# Substitutions in a nanobody against a carrier domain

The target was a carrier domain-containing protein from Pseudonocardiaceae.

Target sequence: MPTPAFDSILLRHLRFAPDGQPLEPDASLRELGLDSMRSVELLFDLEDHYQVTLDEEALNAATFATPRSLYDAVLRAGGSESGALAS

Starting nanobody, numbered sequentially along the chain: QVQLAESGGGLVQPGGSLRLSCSASGGDIELEAYGWYRQAPGKQRELVASIKTDEGGTTNYADSVKGRFTISRDNVEKRVYLEMNNLKPEDTAVYYCNAGKDYRFYWGQGTQVTVSS

This is the structural model for those sequences.
């Protein structure tokens, strides 16, 4: 389940994210305005915050489909909330 | 398999100019966008400029380079350029060409740009 800390990073990169609304874990990130170029910036922010590197196999459309799928990829790469840098 | 290659980096004095070039080869996949990123020692890689491959050719620039840098693309040759004018020491970095489609990202090996007296 994505955390508020994760969601705050993600929201910075979404063009159409609703103001003041919770980010649904299974919402379509593409529909919220995450394009391929924005996803590069998002990836760098997530990797820096969680101190992980997502490998080539993790970088695909399925991973970037929803907040849940992207958060799960961060966890699979070894990220944790206890090891994350302060945002 | 898409392959990107950068050229045009080097040493230049402050106020000088350089033109970076990026060529895409391999594969028949049309890319959605090209970008130039840079990374200075000890810093995160940052977007410098991007250009979409559609008819509009929409460009985007980092605030720190607006008015000094220009991205352009040659549709026929699948090349992307970064014209860098009025260079400053703060522009010193390794510059990377990037291209993407469907959340797959391709990167060049980088070219060093050094702005120093």
């Amino acid at each position: 389940m994505p955390t508020p800390a994760f969601d705050s990073i993600l929201l910075r990169h979404l063009r159409f994210a609703p103001d003041g609304q919770p980010l649904e874990p299974d919402a379509s990130l593409r529909e919220l305005g995450l394009d391929s170029m924005r996803s590069v910036e998002l990836l760098f922010d997530l990797e820096d915050h969680y101190q992980v590197t997502l490998d080539e196999e993790a970088l695909n459309a399925a991973t970037f489909a929803t907040p849940r799928s992207l958060y799960d990829a961060v966890l699979r790469a070894g990220g944790s909330e206890s090891g994350a840098l302060a945002s | 398999q898409v392959q990107l290659a950068e050229s045009g980096g080097g040493l230049v004095q402050p106020g000088g100019s350089l033109r970076l070039s990026c060529s895409a080869s391999g594969g028949d996949i049309e890319l959605e966008a090209y970008g130039w990123y840079r990374q200075a020692p000890g810093k995160q890689r940052e977007l410098v400029a991007s250009i979409k491959t559609d008819e509009g050719g929409t460009t985007n620039y980092a605030d720190s380079v607006k008015g000094r840098f220009t991205i352009s693309r040659d549709n026929v040759e699948k090349r992307v350029y970064l014209e860098m004018n009025n260079l400053k020491p703060e522009d010193t970095a390794v510059y990377y060409c990037n291209a993407g489609k469907d959340y797959r990202f391709y990167w060049g090996q980088g070219t060093q740009v050094t702005v120093s007296s």

Every structure here, and every gain, loss or tie in binding, was computed rather than measured.

## K52Y + F105H

With K52Y + F105H, the mutant was predicted to far outperform the starting design, which had no reliable placement on the target. In CDR2, Y52 hydrogen-bonded to target D35 and lay against D35 and M37. In CDR3, H105 hydrogen-bonded to target S39 and rested on S36, S39 and V40.

Both new side chains combined a ring with a polar group, which plausibly suited this partly polar, partly greasy surface. The pair was carried forward in the running best.

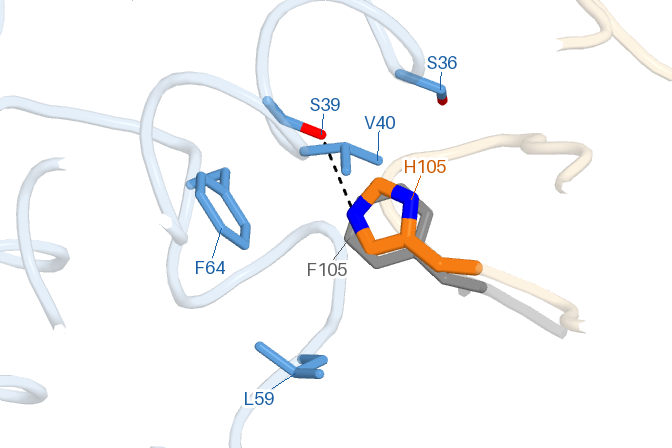
F105H near target S36, S39 and V40, with the old side chain gray, the new one orange and target residues blue. These views use one predicted model apiece and draw its polar contacts as dashes; the text counts only contacts that most of the models share.

## S50Y + Y52D + D102Y

Predicted binding for S50Y + Y52D + D102Y was weaker than for the running best. Binder position 50 still touched target M37, but D52 lost the tyrosine's hold on target D35 and M37, perhaps because it was short and shared D35's negative charge.

Binder Y102 traded a salt bridge to target R30 for packing against R30, L34 and D35. The nanobody shifted, and its Y103 let go of target R30 and L34.

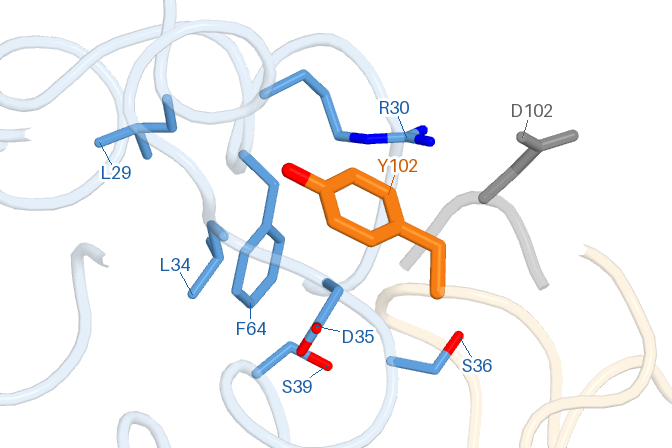
D102Y near target R30, L34, D35 and S36.

## E32L + Y34D + S50E

The E32L + Y34D + S50E mutant was predicted to bind far worse, and no dependable complex emerged. Leucine could not reproduce the hydrogen bond from binder E32 to target S36. The other substitutions put acids at positions that had bordered target M37, probably poor company for its hydrophobic side chain.

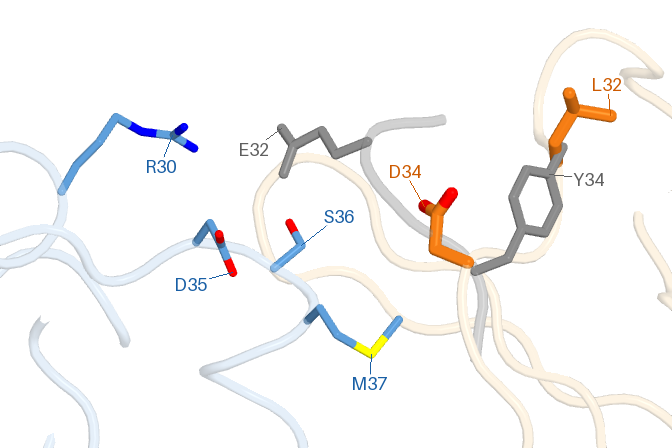
E32L + Y34D laid onto the earlier design's pose, near target R30, D35, S36 and M37.

## E32D + A33G + T58I

For E32D + A33G + T58I, the computed verdict was a greatly improved binder. In CDR1, the shorter D32 kept the hydrogen bond to target S36 and also nestled against it, while G33 gave up most of alanine's contact with target M37. Binder I58 made no lasting contact.

Elsewhere, binder H105 reached target L43, but the nanobody lost its Y37 hydrogen bond to target E41, its S50 packing against M37 and its D102 salt bridge to R30. Smaller CDR1 residues may have allowed a closer fit, though the contacts did not explain so large a gain. All three substitutions were kept.

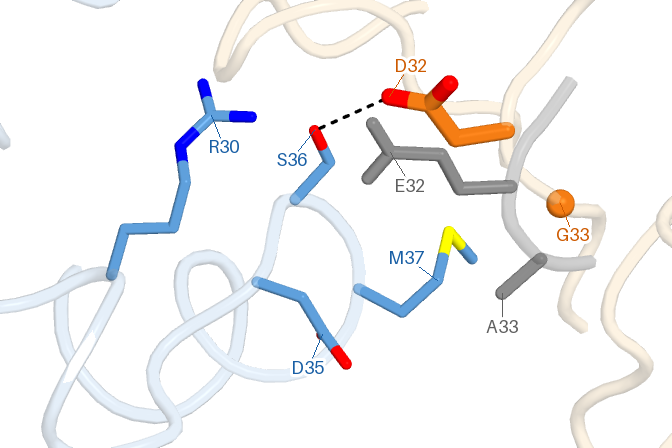
E32D + A33G near target R30, D35, S36 and M37.

## D32R + N98R + Y103W

D32R + N98R + Y103W made the modelled nanobody far less sticky toward the target. Binder Y103 had hydrogen-bonded to the backbone of target L34 and spanned two stretches of the target, around S36 and A61. The bulkier tryptophan touched only the second.

The nanobody sat differently, with R32 bonded to target S36 and R98 reaching target F44 and forming a salt bridge with E47. Those contacts apparently did not compensate.

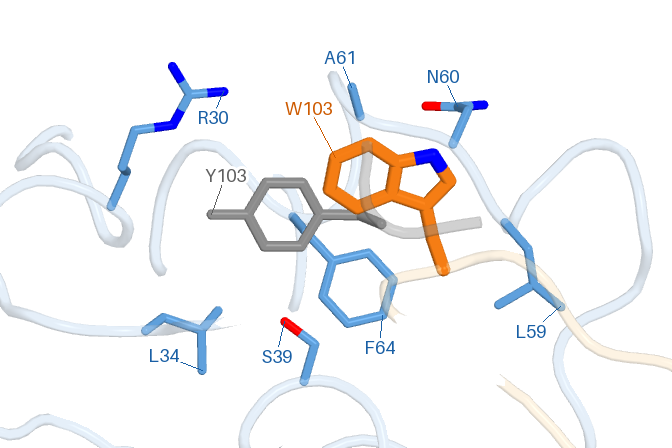
Y103W near target L59, N60, A61 and F64.

## D102E + Y103P

Against D102E + Y103P, the running best was predicted to remain much the better binder. The mutant could not be placed with confidence. Binder D102 and Y103 had both used their backbones to hydrogen-bond to target S36, and D102 also to A61. Proline removed the aromatic ring and a backbone NH, and probably distorted this part of CDR3.

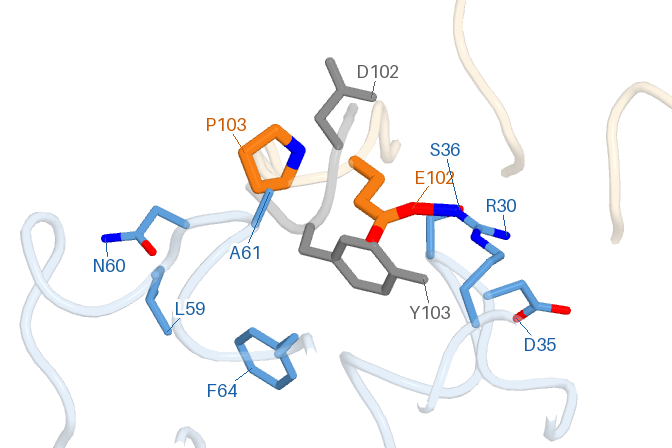
D102E + Y103P near target S36, N60, A61 and F64.

## Y34I + R104Q + H105D

Computed binding for Y34I + R104Q + H105D fell far below that of the running best, with no convincing docked arrangement. Binder Y34 and R104 had only grazed the target, whereas H105 had bonded to target S39 and leaned on V40 and L43. A carboxylate beside those hydrophobic residues was a likely cost, although it was not tested alone.

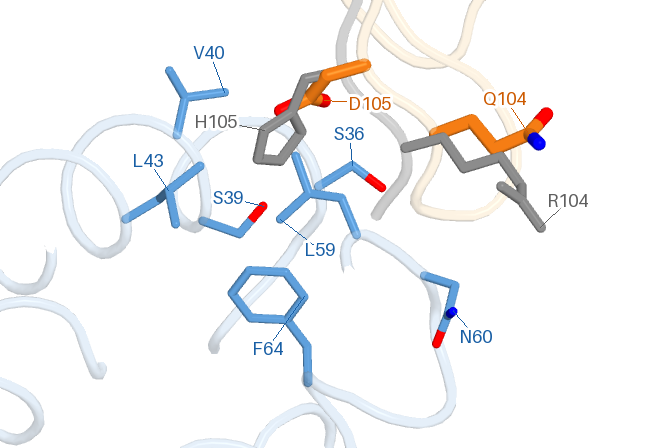
R104Q + H105D laid onto the earlier design's pose, near target S39, V40, L43 and N60.

## Y52R + D102Y + Y103W

The Y52R + D102Y + Y103W mutant was expected to bind far worse, and its position on the target was uncertain. It replaced both the tyrosine covering target D35 and M37 and the one lying between target L34 and F64. Arginine offered a charge complementary to D35, and tryptophan was still aromatic, but shape may have mattered more.

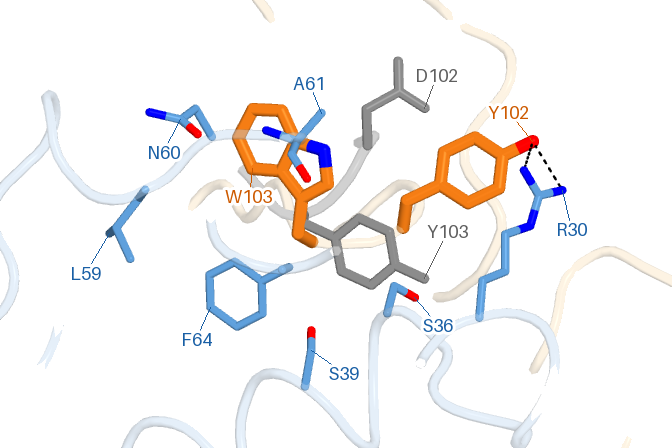
D102Y + Y103W near target R30, S36, A61 and F64.

## D32N + G100W + D102E

For D32N + G100W + D102E, the prediction was a severely impaired binder. Its W100 hydrogen-bonded to target S36 and pressed against M37, where glycine had hardly reached. However, binder N32 lost hold of S36, and E102 lost the aspartate's backbone bonds.

The hydrogen bonds from binder Y52 to target D35 and from Y103 to target L34 also disappeared. The large indole may have pushed its neighbours out of place.

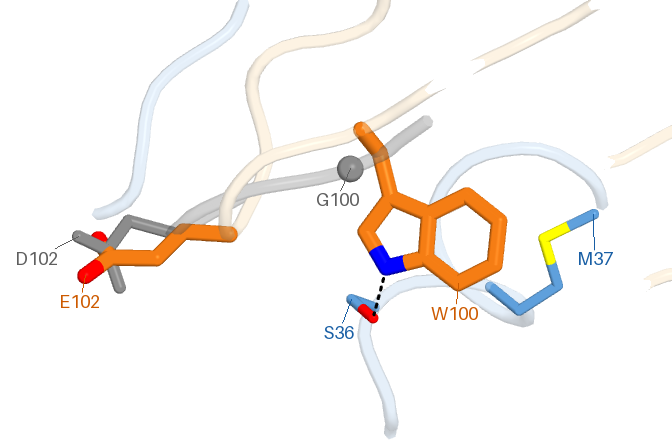
G100W + D102E near target S36 and M37.

## G33I + R104H + H105L

G33I + R104H + H105L sharply weakened the predicted grip and left no trustworthy complex. Leucine could in principle have suited target V40 and L43, but could not replace histidine's hydrogen bond to S39. Isoleucine at binder position 33 may also have crowded target M37. The replaced R104 had only brushed target L59 and N60.

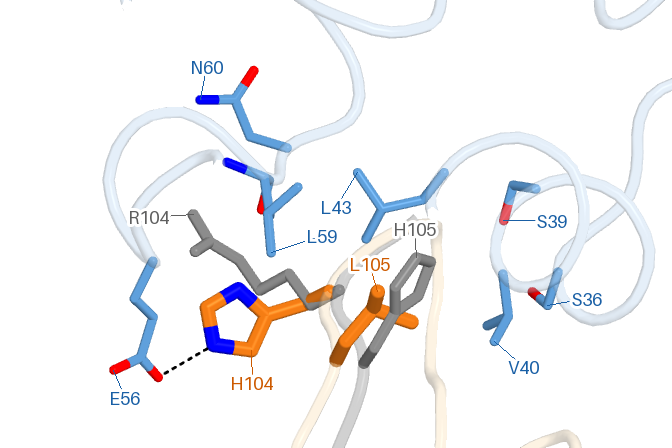
R104H + H105L near target S39, V40, L43 and N60.

## D32E + Y34S + Y103F

With D32E + Y34S + Y103F, the mutant roughly matched the running best in predicted binding. Binder F103 lost the hydroxyl's bond to target L34 but preserved the ring's packing and added target R30. Binder E32 still bonded to target S36 and formed a salt bridge with R30, while S34 stayed at the edge of target M37.

Binder Y37 regained its bond to target E41, and H105 slipped off target L43. The hydroxyl at 103 seemed dispensable in this combination, but the running best was unchanged.

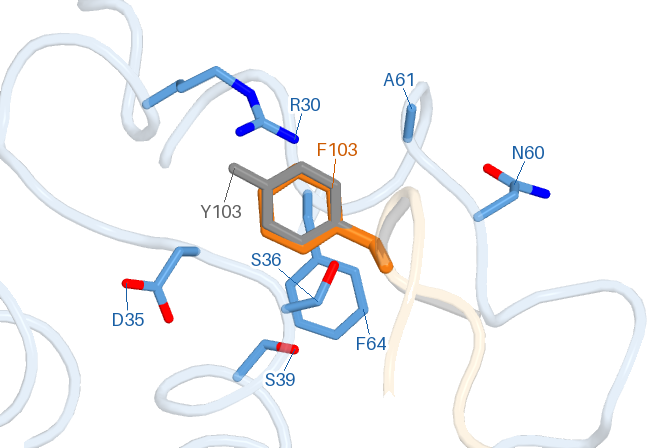
Y103F near target R30, S36, S39, A61 and F64.

## G33I + G100Y

Predicted affinity for G33I + G100Y was far lower than for the running best, and no clear binding mode was found. Both binder glycines had lain just within reach of target M37, with G100 also near S36. Their slight contact did not necessarily mean spare room, and two bulky replacements probably obstructed the approach.

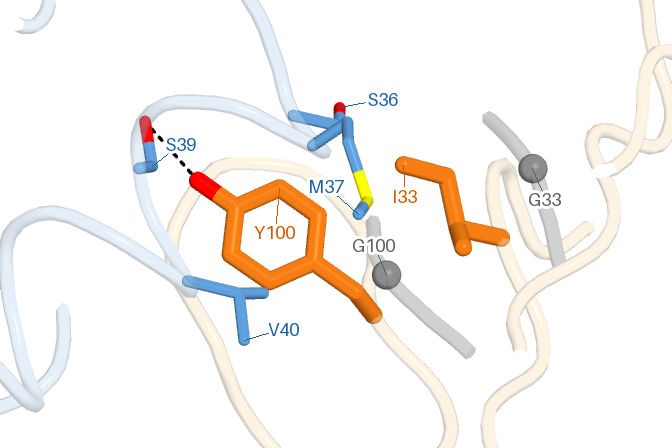
G33I + G100Y near target S36, M37, S39 and V40.

## Y52K + I58T + K101D

The Y52K + I58T + K101D mutant was modelled as binding far worse. Binder K52 formed a salt bridge with target D35 but lacked the ring's packing against D35 and M37. Positions 58 and 101 made little or no contact, before or after.

Binder D102 regained its bridge to target R30, while Y37 lost packing against target E41 and H105 against S39. Added charge pairs seemed a poor exchange for close packing.

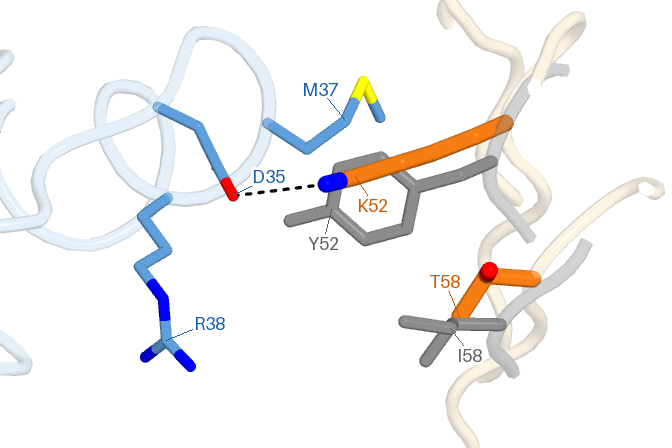
Y52K + I58T near target D35, M37 and R38.

## G35D + G100N

For G35D + G100N, the computed verdict was a much poorer binder. Its N100 hydrogen-bonded to target S36 and touched M37, but binder D32 lost its packing against S36, D102 its backbone bond to S36, and Y103 its bond to target L34.

The new aspartate at binder position 35 skimmed target M37 and V40. An unpaired charge there, or competition around S36, could have accounted for the loss.

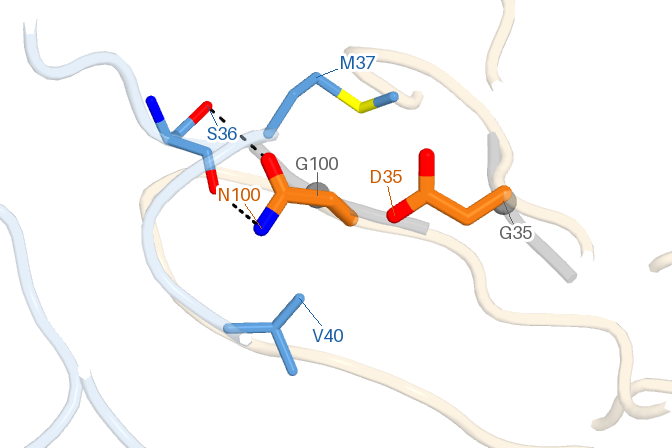
G35D + G100N near target S36, M37 and V40.

## L31F + G100V + K101Y

L31F + G100V + K101Y made the modelled nanobody stickier toward the target. Binder V100 settled against target S36 and M37, while F31 and Y101 made no persistent contact. Binder D102 lost its backbone bond to S36.

Compact, nonpolar valine may have fitted where tryptophan and tyrosine were too large and asparagine too polar, though its partners could have helped shape the loops. All three substitutions joined the running best.

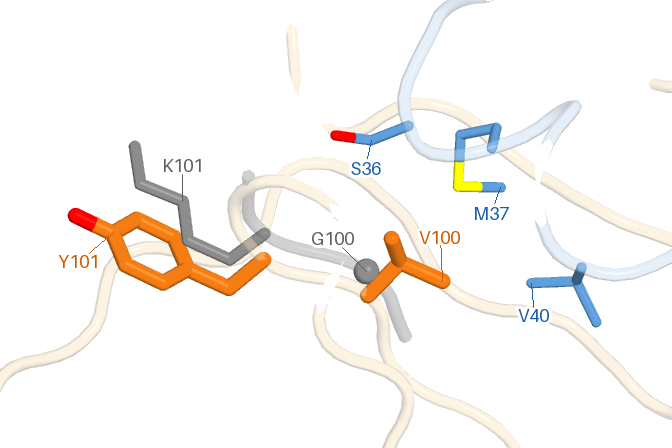
G100V + K101Y near target S36, M37 and V40.

## Y34L + S50F + Y103T

Against Y34L + S50F + Y103T, the running best stayed far ahead in predicted binding. The mutant had no reliable orientation. Threonine was probably too small to cover the target surface that binder Y103 had occupied, including R30, L34, A61 and F64. The other substitutions changed residues bordering target M37, where phenylalanine may have added crowding.

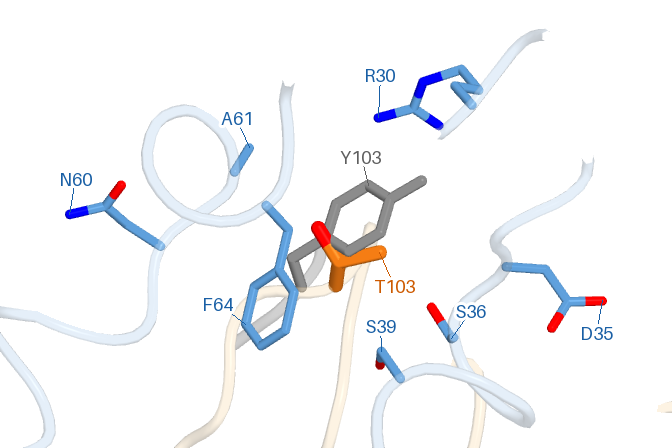
Y103T near target R30, S36, A61 and F64.

## D32K + S50A + Y106V

Computed binding for D32K + S50A + Y106V was far weaker than for the running best. Lysine reversed the charge at binder position 32 and lost the hydrogen bond to target S36. Binder A50 still skimmed target M37, and V106 gave up a faint contact with target E56.

Binder Y37 and D102 recovered hydrogen bonds, but Y52 lost its bond to target D35, and framework Q44 and L47 came away from target D48 and E41. The disturbance thus appeared to spread across the interface.

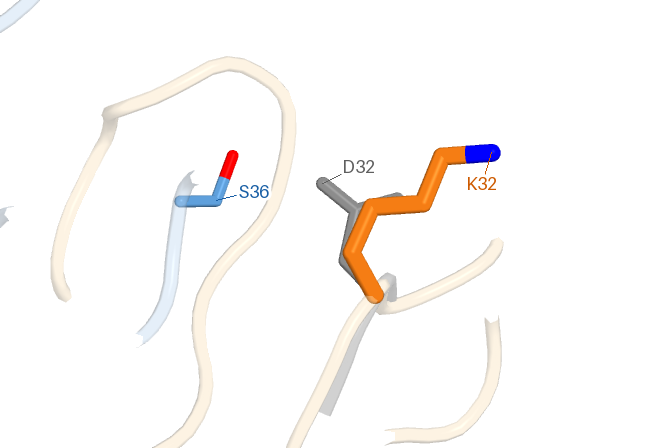
D32K near target S36.

## The resulting design and what the target wanted

The best design overall carried L31F + E32D + A33G + K52Y + T58I + G100V + K101Y + F105H and was predicted to bind far better than the start.

Final sequence: QVQLAESGGGLVQPGGSLRLSCSASGGDIEFDGYGWYRQAPGKQRELVASIYTDEGGITNYADSVKGRFTISRDNVEKRVYLEMNNLKPEDTAVYYCNAVYDYRHYWGQGTQVTVSS

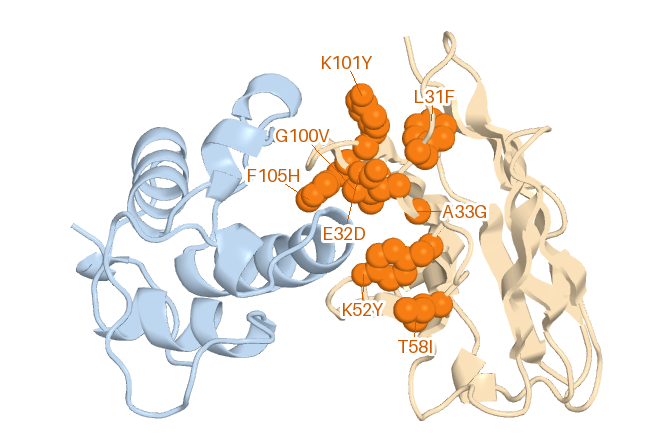
The whole final complex, with the target pale blue, the binder pale orange and side chains that differ from the start as orange spheres.

The predictions favored loops gathered around the target stretch from L34 to V40. At binder position 103, they favored tyrosine or phenylalanine, reaching across to target F64. They also favored rings able to hydrogen-bond, with Y52 at target D35 and M37, and H105 at target S39 and V40.

Around target S36 and M37, the preferred binder residues were an acid at 32, glycine at 33 and a compact valine at 100. Binder D102 paired with target R30 in the final complex, though that bridge did not track the outcomes. Framework Y37, Q44, R45, L47 and W107, never varied, covered target V40, E41, F44 and D48.

Because substitutions came in groups, these preferences remained inferences. The predictions argued against losing the rings at binder positions 52, 103 and 105, enlarging 103 to tryptophan, making 32 positive, or placing large side chains or acids beside target M37 at 33, 35, 50 or 100. Above all, they favored additions that left the existing packing intact.